# Mutating a minibinder against a Prevotella dehydratase

Our target was 3-hydroxyacyl-ACP dehydratase from Prevotella.

Target sequence: MILQNQLYTISDHKTEGGKDIFTVALNPECFIYKAHFPGNPITPGVCIVQTCAELLGEITGKKMEIIAAKDIKFLNVLSPLTTATVDFAFSAVASDGDNTTAKISVTDGNEVFATVAFTCSAH

Starting minibinder: EEEEGFFFFGNFPEDFSEEERREYRRLFLKARREYGRIMMEPIPFSRQNLRIMKLFLSLYTRVLRNGGGFSAEERREIIREMRELLSQ

Predicted starting complex, target first:
Amino acid sequence: MILQNQLYTISDHKTEGGKDIFTVALNPECFIYKAHFPGNPITPGVCIVQTCAELLGEITGKKMEIIAAKDIKFLNVLSPLTTATVDFAFSAVASDGDNTTAKISVTDGNEVFATVAFTCSAH
Amino acid sequence: EEEEGFFFFGNFPEDFSEEERREYRRLFLKARREYGRIMMEPIPFSRQNLRIMKLFLSLYTRVLRNGGGFSAEERREIIREMRELLSQ
Repeated sequence: MILQNQLYTISDHKTEGGKDIFTVALNPECFIYKAHFPGNPITPGVCIVQTCAELLGEITGKKMEIIAAKDIKFLNVLSPLTTATVDFAFSAVASDGDNTTAKISVTDGNEVFATVAFTCSAH
Repeated sequence: EEEEGFFFFGNFPEDFSEEERREYRRLFLKARREYGRIMMEPIPFSRQNLRIMKLFLSLYTRVLRNGGGFSAEERREIIREMRELLSQ
């Protein structure tokens, strides 16, 4: 895991109807937020996508690398100053050999920050 | 000076030549413009868009390792990556 326990920590993980939902706490002290941006911490979009891949690794028990992206949308700014915890809700998780596809909604119940549809490969 | 270093993910090391600094700035600004376009547009990801995304992910994750600074050799490696990505 590259970002886990640096940018975020998992505060809860539940499975509802066969779908995994991770609640993560963002770490405003992470050095990434000092770089992006001074005085205005904003979660970089690529870090959101990498977090999805790391959480998919928790679901599959395998280290996951992003190899394709079907659709990625960043809908609202995710700041640790305004959103301390956020849910990563997985749907459509399907594996074919070493490849796993997934759809993720990143939300705090009020706003949707991102939607991600991608394929990862196990390593 | 501090602002420039922060803009380029840390200060340039003293043994990084002025020519290397200019090339890094040129390539980084081009790459950042493409990255910004990708992050603002709800479009299907191409292979090229995925490569640009992975470049910026690597810059953010290297920041975690280095505390905001890259060695001259690391900067030269990033130049090579940006050249390959941007076809320069």

Every structure and every change in binding that follows was predicted, not measured.

## L50A/F56D

Our first candidate, L50A/F56D, was predicted to be highly unfavorable for binding. In the binder's second helix, L50 had rested against target I67, while F56 grazed target V46. The candidate could not be placed reliably on the target. Shortening one greasy side chain and swapping another for a charge may have weakened this helix's hydrophobic face. The starting design remained the current lead.

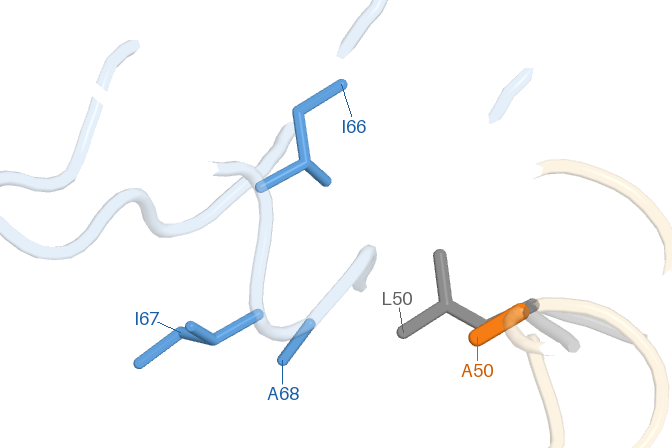
L50A near target I66, I67 and A68, with the old side chain in gray, the new one in orange and target residues in blue. Throughout, dashed lines are the polar contacts of just the one model drawn; the text counts only contacts that most of the models share.

## G10N/V63L

With G10N/V63L, the modelled interaction was essentially undisturbed. Binder loop position 10 made no lasting contact as either residue. In the second helix, V63 had leaned on target F31, whereas the longer leucine only brushed F31 and A35. Binder F6 also lost its packing on target K34, A35 and P38, which suggested those contacts were dispensable. The current lead stayed.

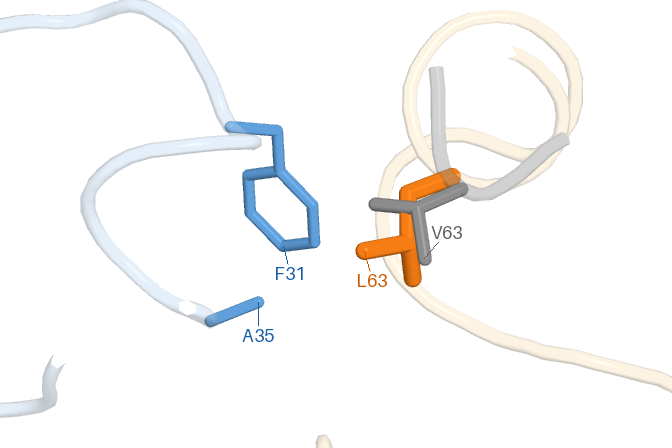
V63L beside target F31 and A35.

## R32Y

For R32Y, the computed call was no real difference. R32, in the binder's first helix, had no consistent partner, and tyrosine just reached target F37, perhaps too lightly for the rings to gain anything. Binder F6 again let go, while its neighbor F7 picked up target A35. The mutation was not kept.

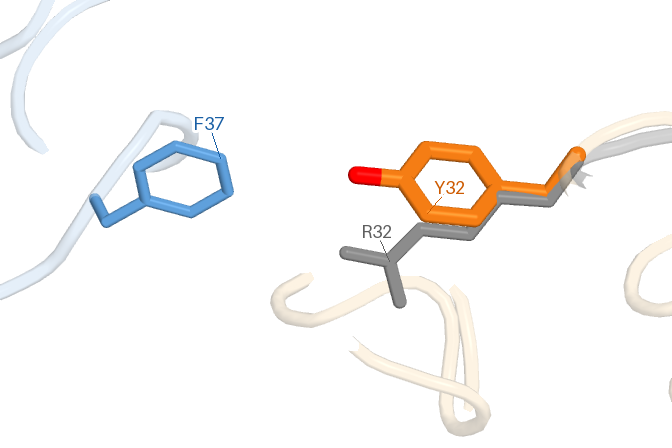
R32Y beside target F37.

## V63K/L64A

Predicted binding under V63K/L64A was impaired. Near the end of the binder's second helix, V63 had covered target F31, and L64 had sat against target Q6 and I32. No dependable bound structure emerged. Adding a charge and trimming a leucine plausibly spoiled the fit to this largely nonpolar patch, though either could have been responsible. We kept the current lead.

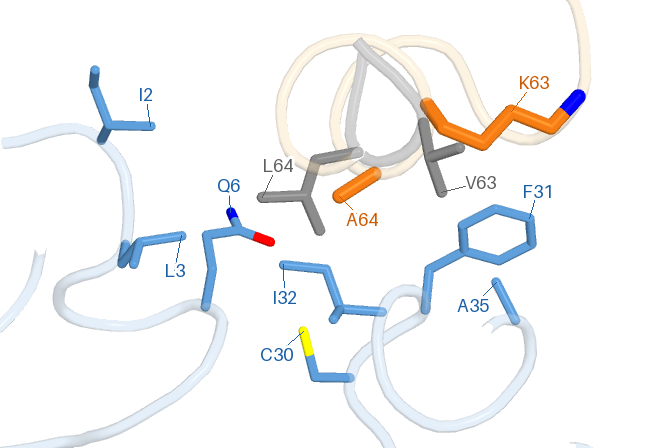
V63K/L64A among target I2, L3, Q6, C30, F31, I32 and A35.

## G67E

Versus the current lead, G67E was predicted to be about as good a binder. In the loop after the binder's second helix, glycine and glutamate both only skimmed target F31, so there seemed to be room for a side chain but no reward for an acid. Binder F6 lost target K34 and P38. The current lead was unchanged.

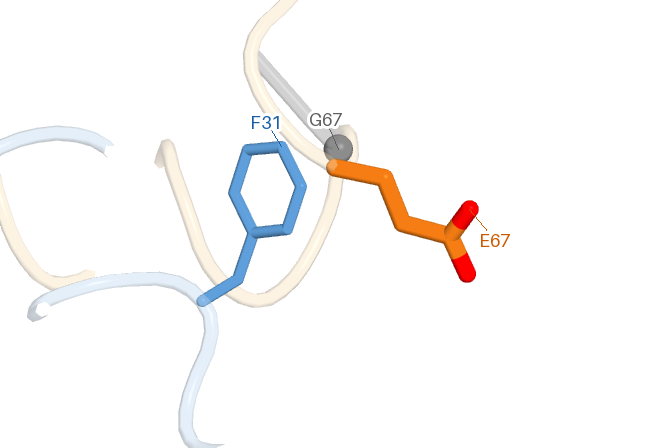
G67E beside target F31.

## G36D/F45K

G36D/F45K appeared to improve binding in the prediction. Binder F45, in the loop between the first two helices, had lain against target A69 and I72. Lysine kept the packing on A69 and formed a backbone-to-backbone hydrogen bond with it, a natural way to engage a strand.

D36, in the first helix, had no stable target contact, like the glycine before it, but nearby binder R32 now hydrogen-bonded to target H36 and lay against F37. Binder Y60 lost its own bond to H36, and binder M53 and F6 lost some packing. The gain could not be assigned to either mutation alone, and both entered the current lead.

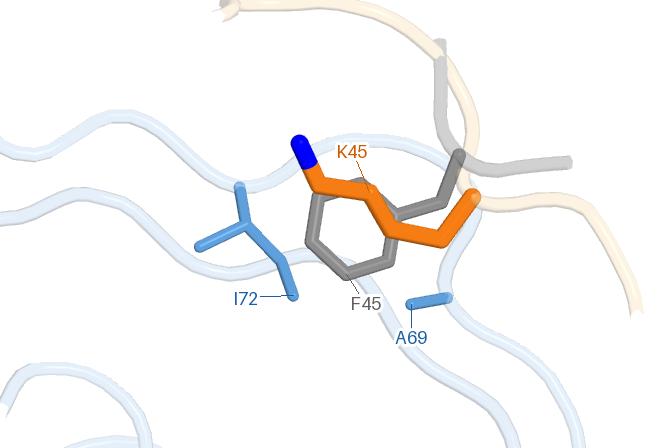
F45K beside target A69 and I72.

## E4R/G67K

E4R/G67K was computed to be very unfavorable for binding. Both positions lay in binder loops, where E4 had no regular partner and G67 hardly reached target F31. The pair made the binder more positive, and its position on the target became uncertain. Such sparse contacts did not explain the loss, and we carried neither mutation forward from this candidate.

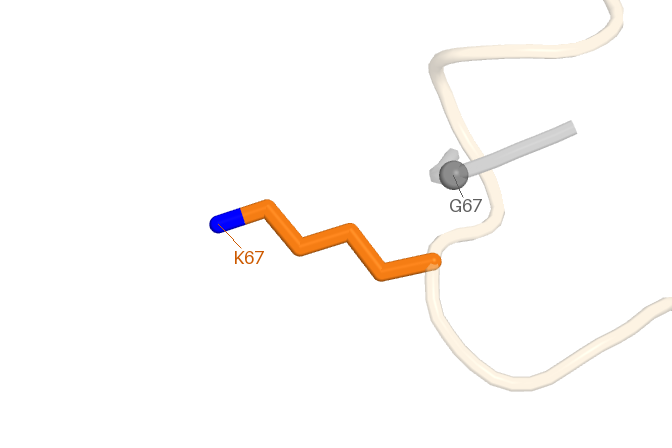
G67K, with the candidate laid onto the earlier design's pose and no target residue near enough to draw.

## F56N/Y60L

Due to F56N/Y60L, the predicted interaction was severely undermined. Binder F56 had only grazed target V46, but Y60, a turn along the second helix, had nestled among target I32, H36, P44, V46 and C47. No trustworthy complex was found. Leucine probably could not fill that pocket as a flat ring did, although the polar asparagine may also have hurt. The current lead held.

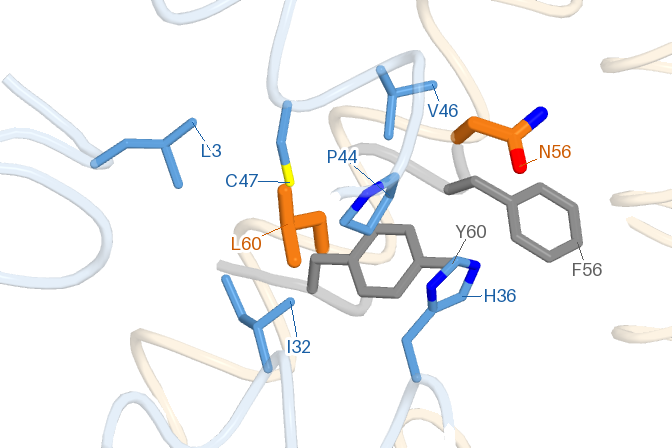
F56N/Y60L near target L3, I32, H36, P44, V46 and C47.

## R32L/G67F

The predicted call on R32L/G67F was far worse. In the current lead, binder R32 hydrogen-bonded to target H36 and lay against F37, and leucine's side chain could not make that bond. Phenylalanine, meanwhile, put a bulky ring at binder position 67, near target F31. With no reliable placement to inspect, we could not separate these possible causes, and the pair was dropped.

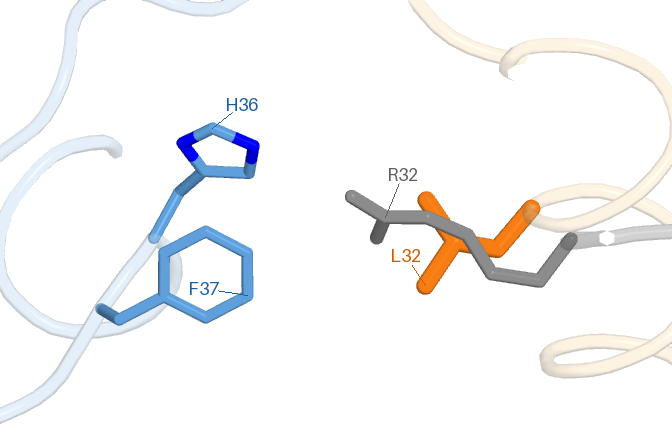
R32L near target H36 and F37.

## M39Q/M53F

Modelled binding under M39Q/M53F was greatly impaired. M39, in the binder's first helix, had covered target G45, V46 and F74. Glutamine kept F74 and hydrogen-bonded to the G45 backbone, but gave up V46. In the second helix, M53 had touched V46, and phenylalanine added target V49.

Two hydrogen bonds disappeared, from binder R32 to target H36 and from binder Y35 to the target's V46 backbone. The flexible methionines may have fitted around V46 better than an amide and a rigid ring. Both stayed in the current lead.

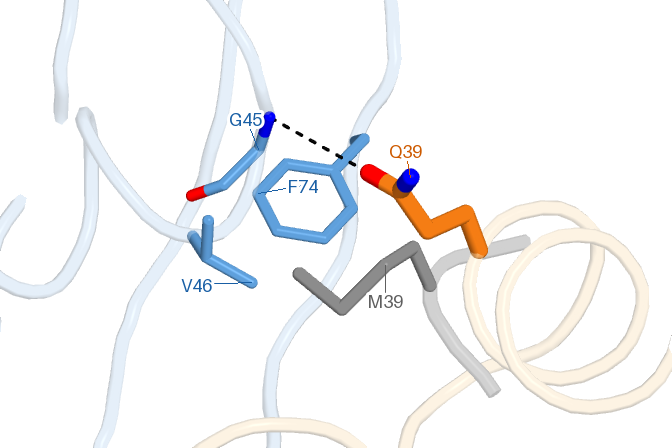
M39Q beside target G45, V46 and F74.

## M53W/Y60N

Against the current lead, M53W/Y60N was expected to be much the weaker binder, and it had no well-defined bound position. Tryptophan brought considerable bulk where binder M53 had met target V46. Asparagine put a small polar group where binder Y60 had filled the neighboring pocket. Crowding one spot while emptying another was a plausible explanation. We discarded the pair.

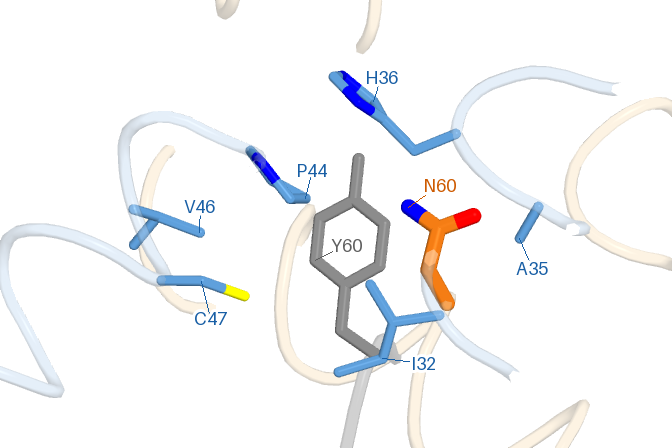
Y60N, laid onto the earlier design's pose, among target I32, A35, H36, P44, V46 and C47.

## K45F/L57S

K45F/L57S appeared to impair predicted binding sharply. Restoring phenylalanine at binder position 45 traded the backbone bond and packing at target A69 for packing on A68. In the second helix, L57 had spanned target V46 and Q50, but the short serine reached only V46.

Binder L50 regained target I67, yet binder R32 lost both its partners and binder Y35 lost its bond to the target's V46 backbone. The disturbance seemed to spread beyond the mutated sites, and the current lead stood.

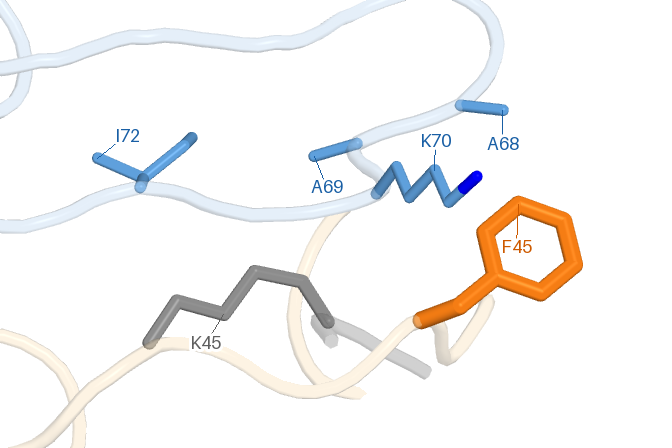
K45F near target A68, A69, K70 and I72.

## L50A/F56L

L50A/F56L was predicted to be strongly unfavorable for binding, with no convincing complex. In the current lead, binder L50 lightly touched target I67, A68 and A69, and binder F56 grazed target V46. Position 56 stayed hydrophobic this time, so the charge of the earlier F56D was not needed for a large loss. Both candidates shared L50A, but both also removed the F56 ring, leaving the cause open. Neither mutation was retained.

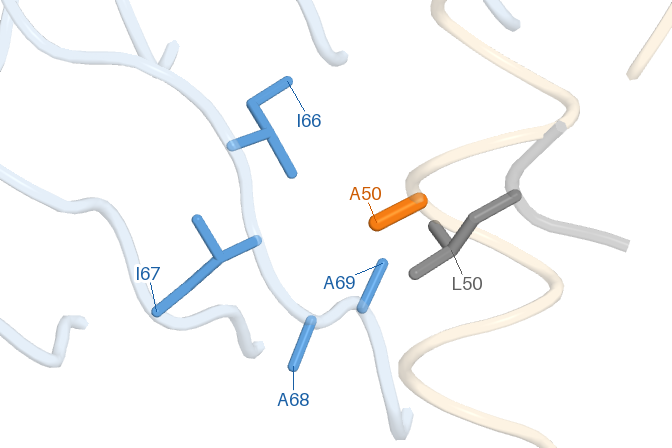
L50A near target I66, I67, A68 and A69.

## E4R/F6R

With E4R/F6R, the computed interaction was largely undisturbed. In the binder's N-terminal loop, R4 just brushed target P38, while R6 gave up the packing F6 had on target K34 and P38. Binder F7 picked up target K34 and A35, and binder F8 replaced F9 on A35. The neighboring phenylalanines seemed able to stand in for one another. The current lead did not change.

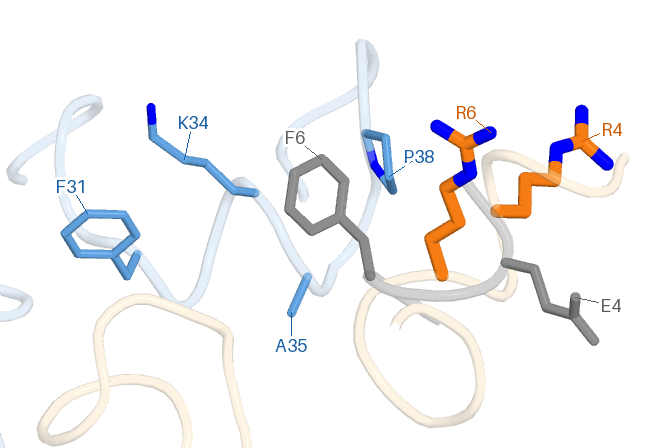
E4R/F6R near target F31, K34, A35 and P38.

## I43R/Y60F

For I43R/Y60F, the predicted call was better. Binder loop position 43 only skimmed target K70, whether isoleucine or arginine. F60 kept tyrosine's packing on target I32, H36, P44, V46 and C47.

The tyrosine had already lost its hydrogen bond to H36, so removing the hydroxyl may have spared the cost of burying an unpaired polar group. Arginine may also have suited a loop position with so little contact. The contacts could not settle this, and the pair became part of the current lead.

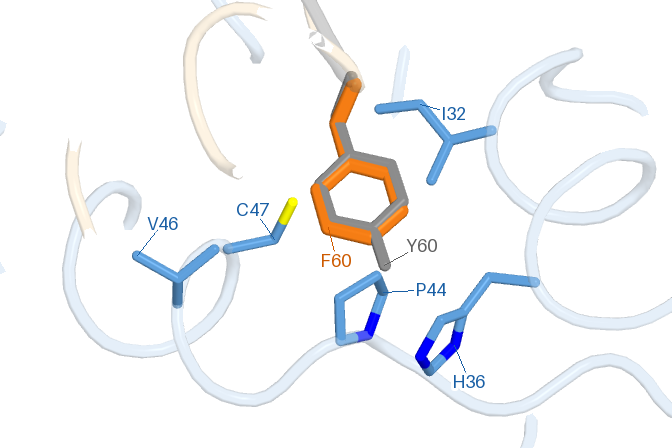
Y60F among target I32, H36, P44, V46 and C47.

## P42G

Predicted binding under P42G was badly impaired. Binder P42 had scarcely touched target I72. Glycine formed a backbone hydrogen bond with I72, but the loop rearranged: binder P44 shifted from target K70 to I72, and binder K45 lost both its bond and its packing at target A69. Proline's rigidity had probably held the loop in register with the strand, and the current lead kept it.

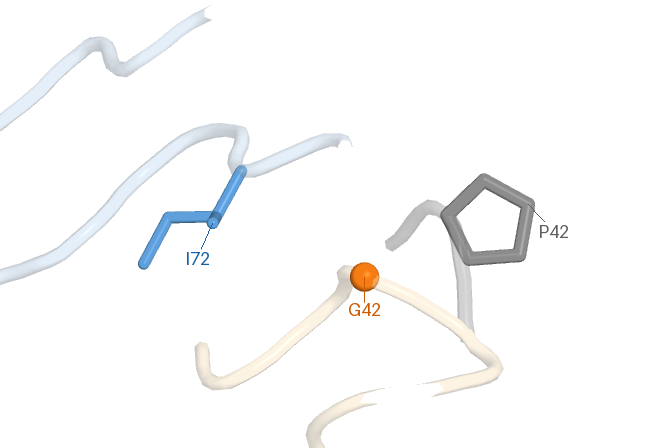
P42G beside target I72.

## F60L

Compared with the current lead, F60L was predicted to be a far weaker binder. The binder's ring had contacted target I32, H36, P44, V46 and C47, and with leucine no credible bound structure remained. Here the mutation stood alone, so hydrophobicity by itself was not enough. The pocket apparently needed the breadth of an aromatic ring, and F60 stayed.

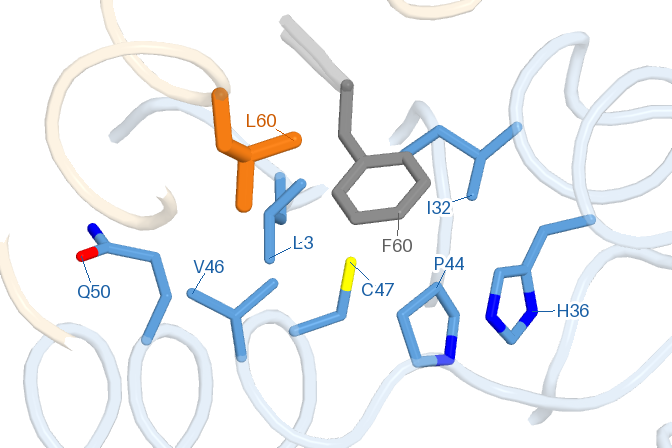
F60L among target L3, I32, H36, P44, V46, C47 and Q50.

## P44Q/V63Y

P44Q/V63Y appeared to impair modelled binding heavily. Binder P44 had rested on target K70, whereas glutamine only brushed K70 and D71. Binder V63 was touching target I32 in the current lead, and the larger tyrosine lay on F31 instead.

Binder K45 again lost target A69, and binder Y35 lost its bond to the target's V46 backbone. The echo of P42G suggested a loosened loop, though tyrosine could have contributed. We set the pair aside.

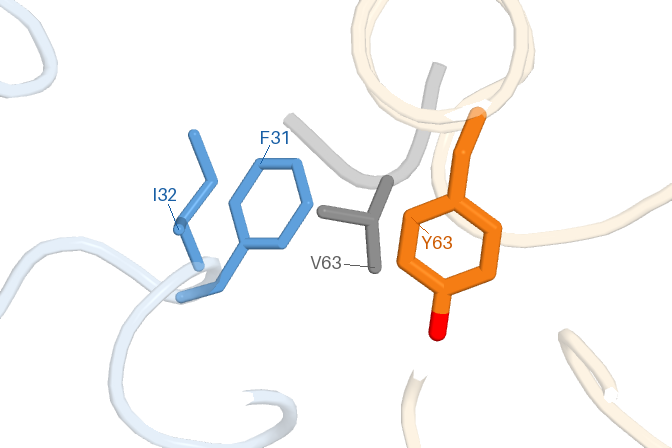
V63Y beside target F31 and I32.

## G67K

G67K alone was predicted to be favorable for binding. Where binder G67 had hardly reached target F31, lysine packed against the ring, presumably with its long hydrocarbon stem. Binder F7 also gained F31, binder V63 gained target A35, and binder F8 replaced F9 there.

The same mutation had fared very poorly alongside E4R in an earlier lead, so its effect evidently depended on the rest of the sequence. This candidate became the current lead.

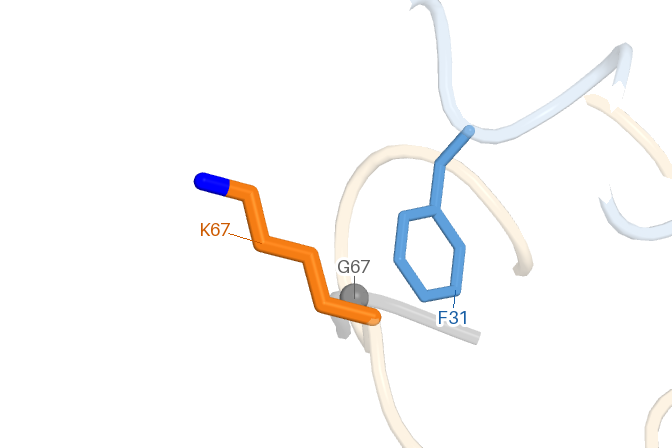
G67K beside target F31.

## The resulting design

The best design overall carried G36D/I43R/F45K/Y60F/G67K. It was predicted to bind far better than the starting design, with a confidently modelled interface.

Final minibinder: EEEEGFFFFGNFPEDFSEEERREYRRLFLKARREYDRIMMEPRPKSRQNLRIMKLFLSLFTRVLRNKGGFSAEERREIIREMRELLSQ

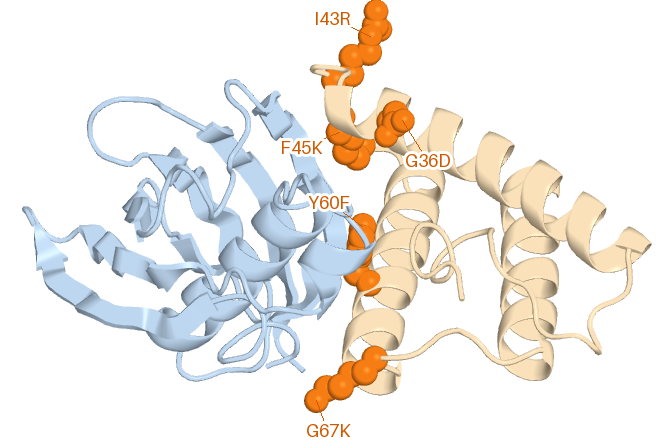
The whole final complex, with the target in pale blue, the binder in pale orange and side chains that differ from the start as orange spheres.

## What this target wants from a binder

The predictions favored, most clearly, an aromatic ring at binder position 60, filling the pocket of target I32, H36, P44, V46 and C47. Around target V46, they favored hydrophobic packing from binder Y35, M39 and L57, with Y35 also bonding to the target backbone. Binder M53 and F56 seemed worth keeping, though they were only ever changed in pairs.

Along the target's strands, the favored arrangement was a proline-stiffened binder loop, with P42 and P44 apparently positioning K45 for its backbone bond to target A69. Binder L50 packed on target A68. Binder K54, never mutated, formed a salt bridge with target E65 and a hydrogen bond to the I66 backbone.

Near target F31, I32 and A35, the predictions favored aliphatic side chains at binder positions 63 and 64 and, in the final sequence, lysine at 67. The binder's N-terminal phenylalanine contacts were more interchangeable.

The clearest things to avoid were losing the ring at binder position 60 and loosening the loop at 42. Candidates that shrank binder L50, L57 or L64, or replaced M53 with a ring, also did poorly, always alongside another mutation. A new hydrogen bond was not enough when it came at the expense of the surrounding contacts.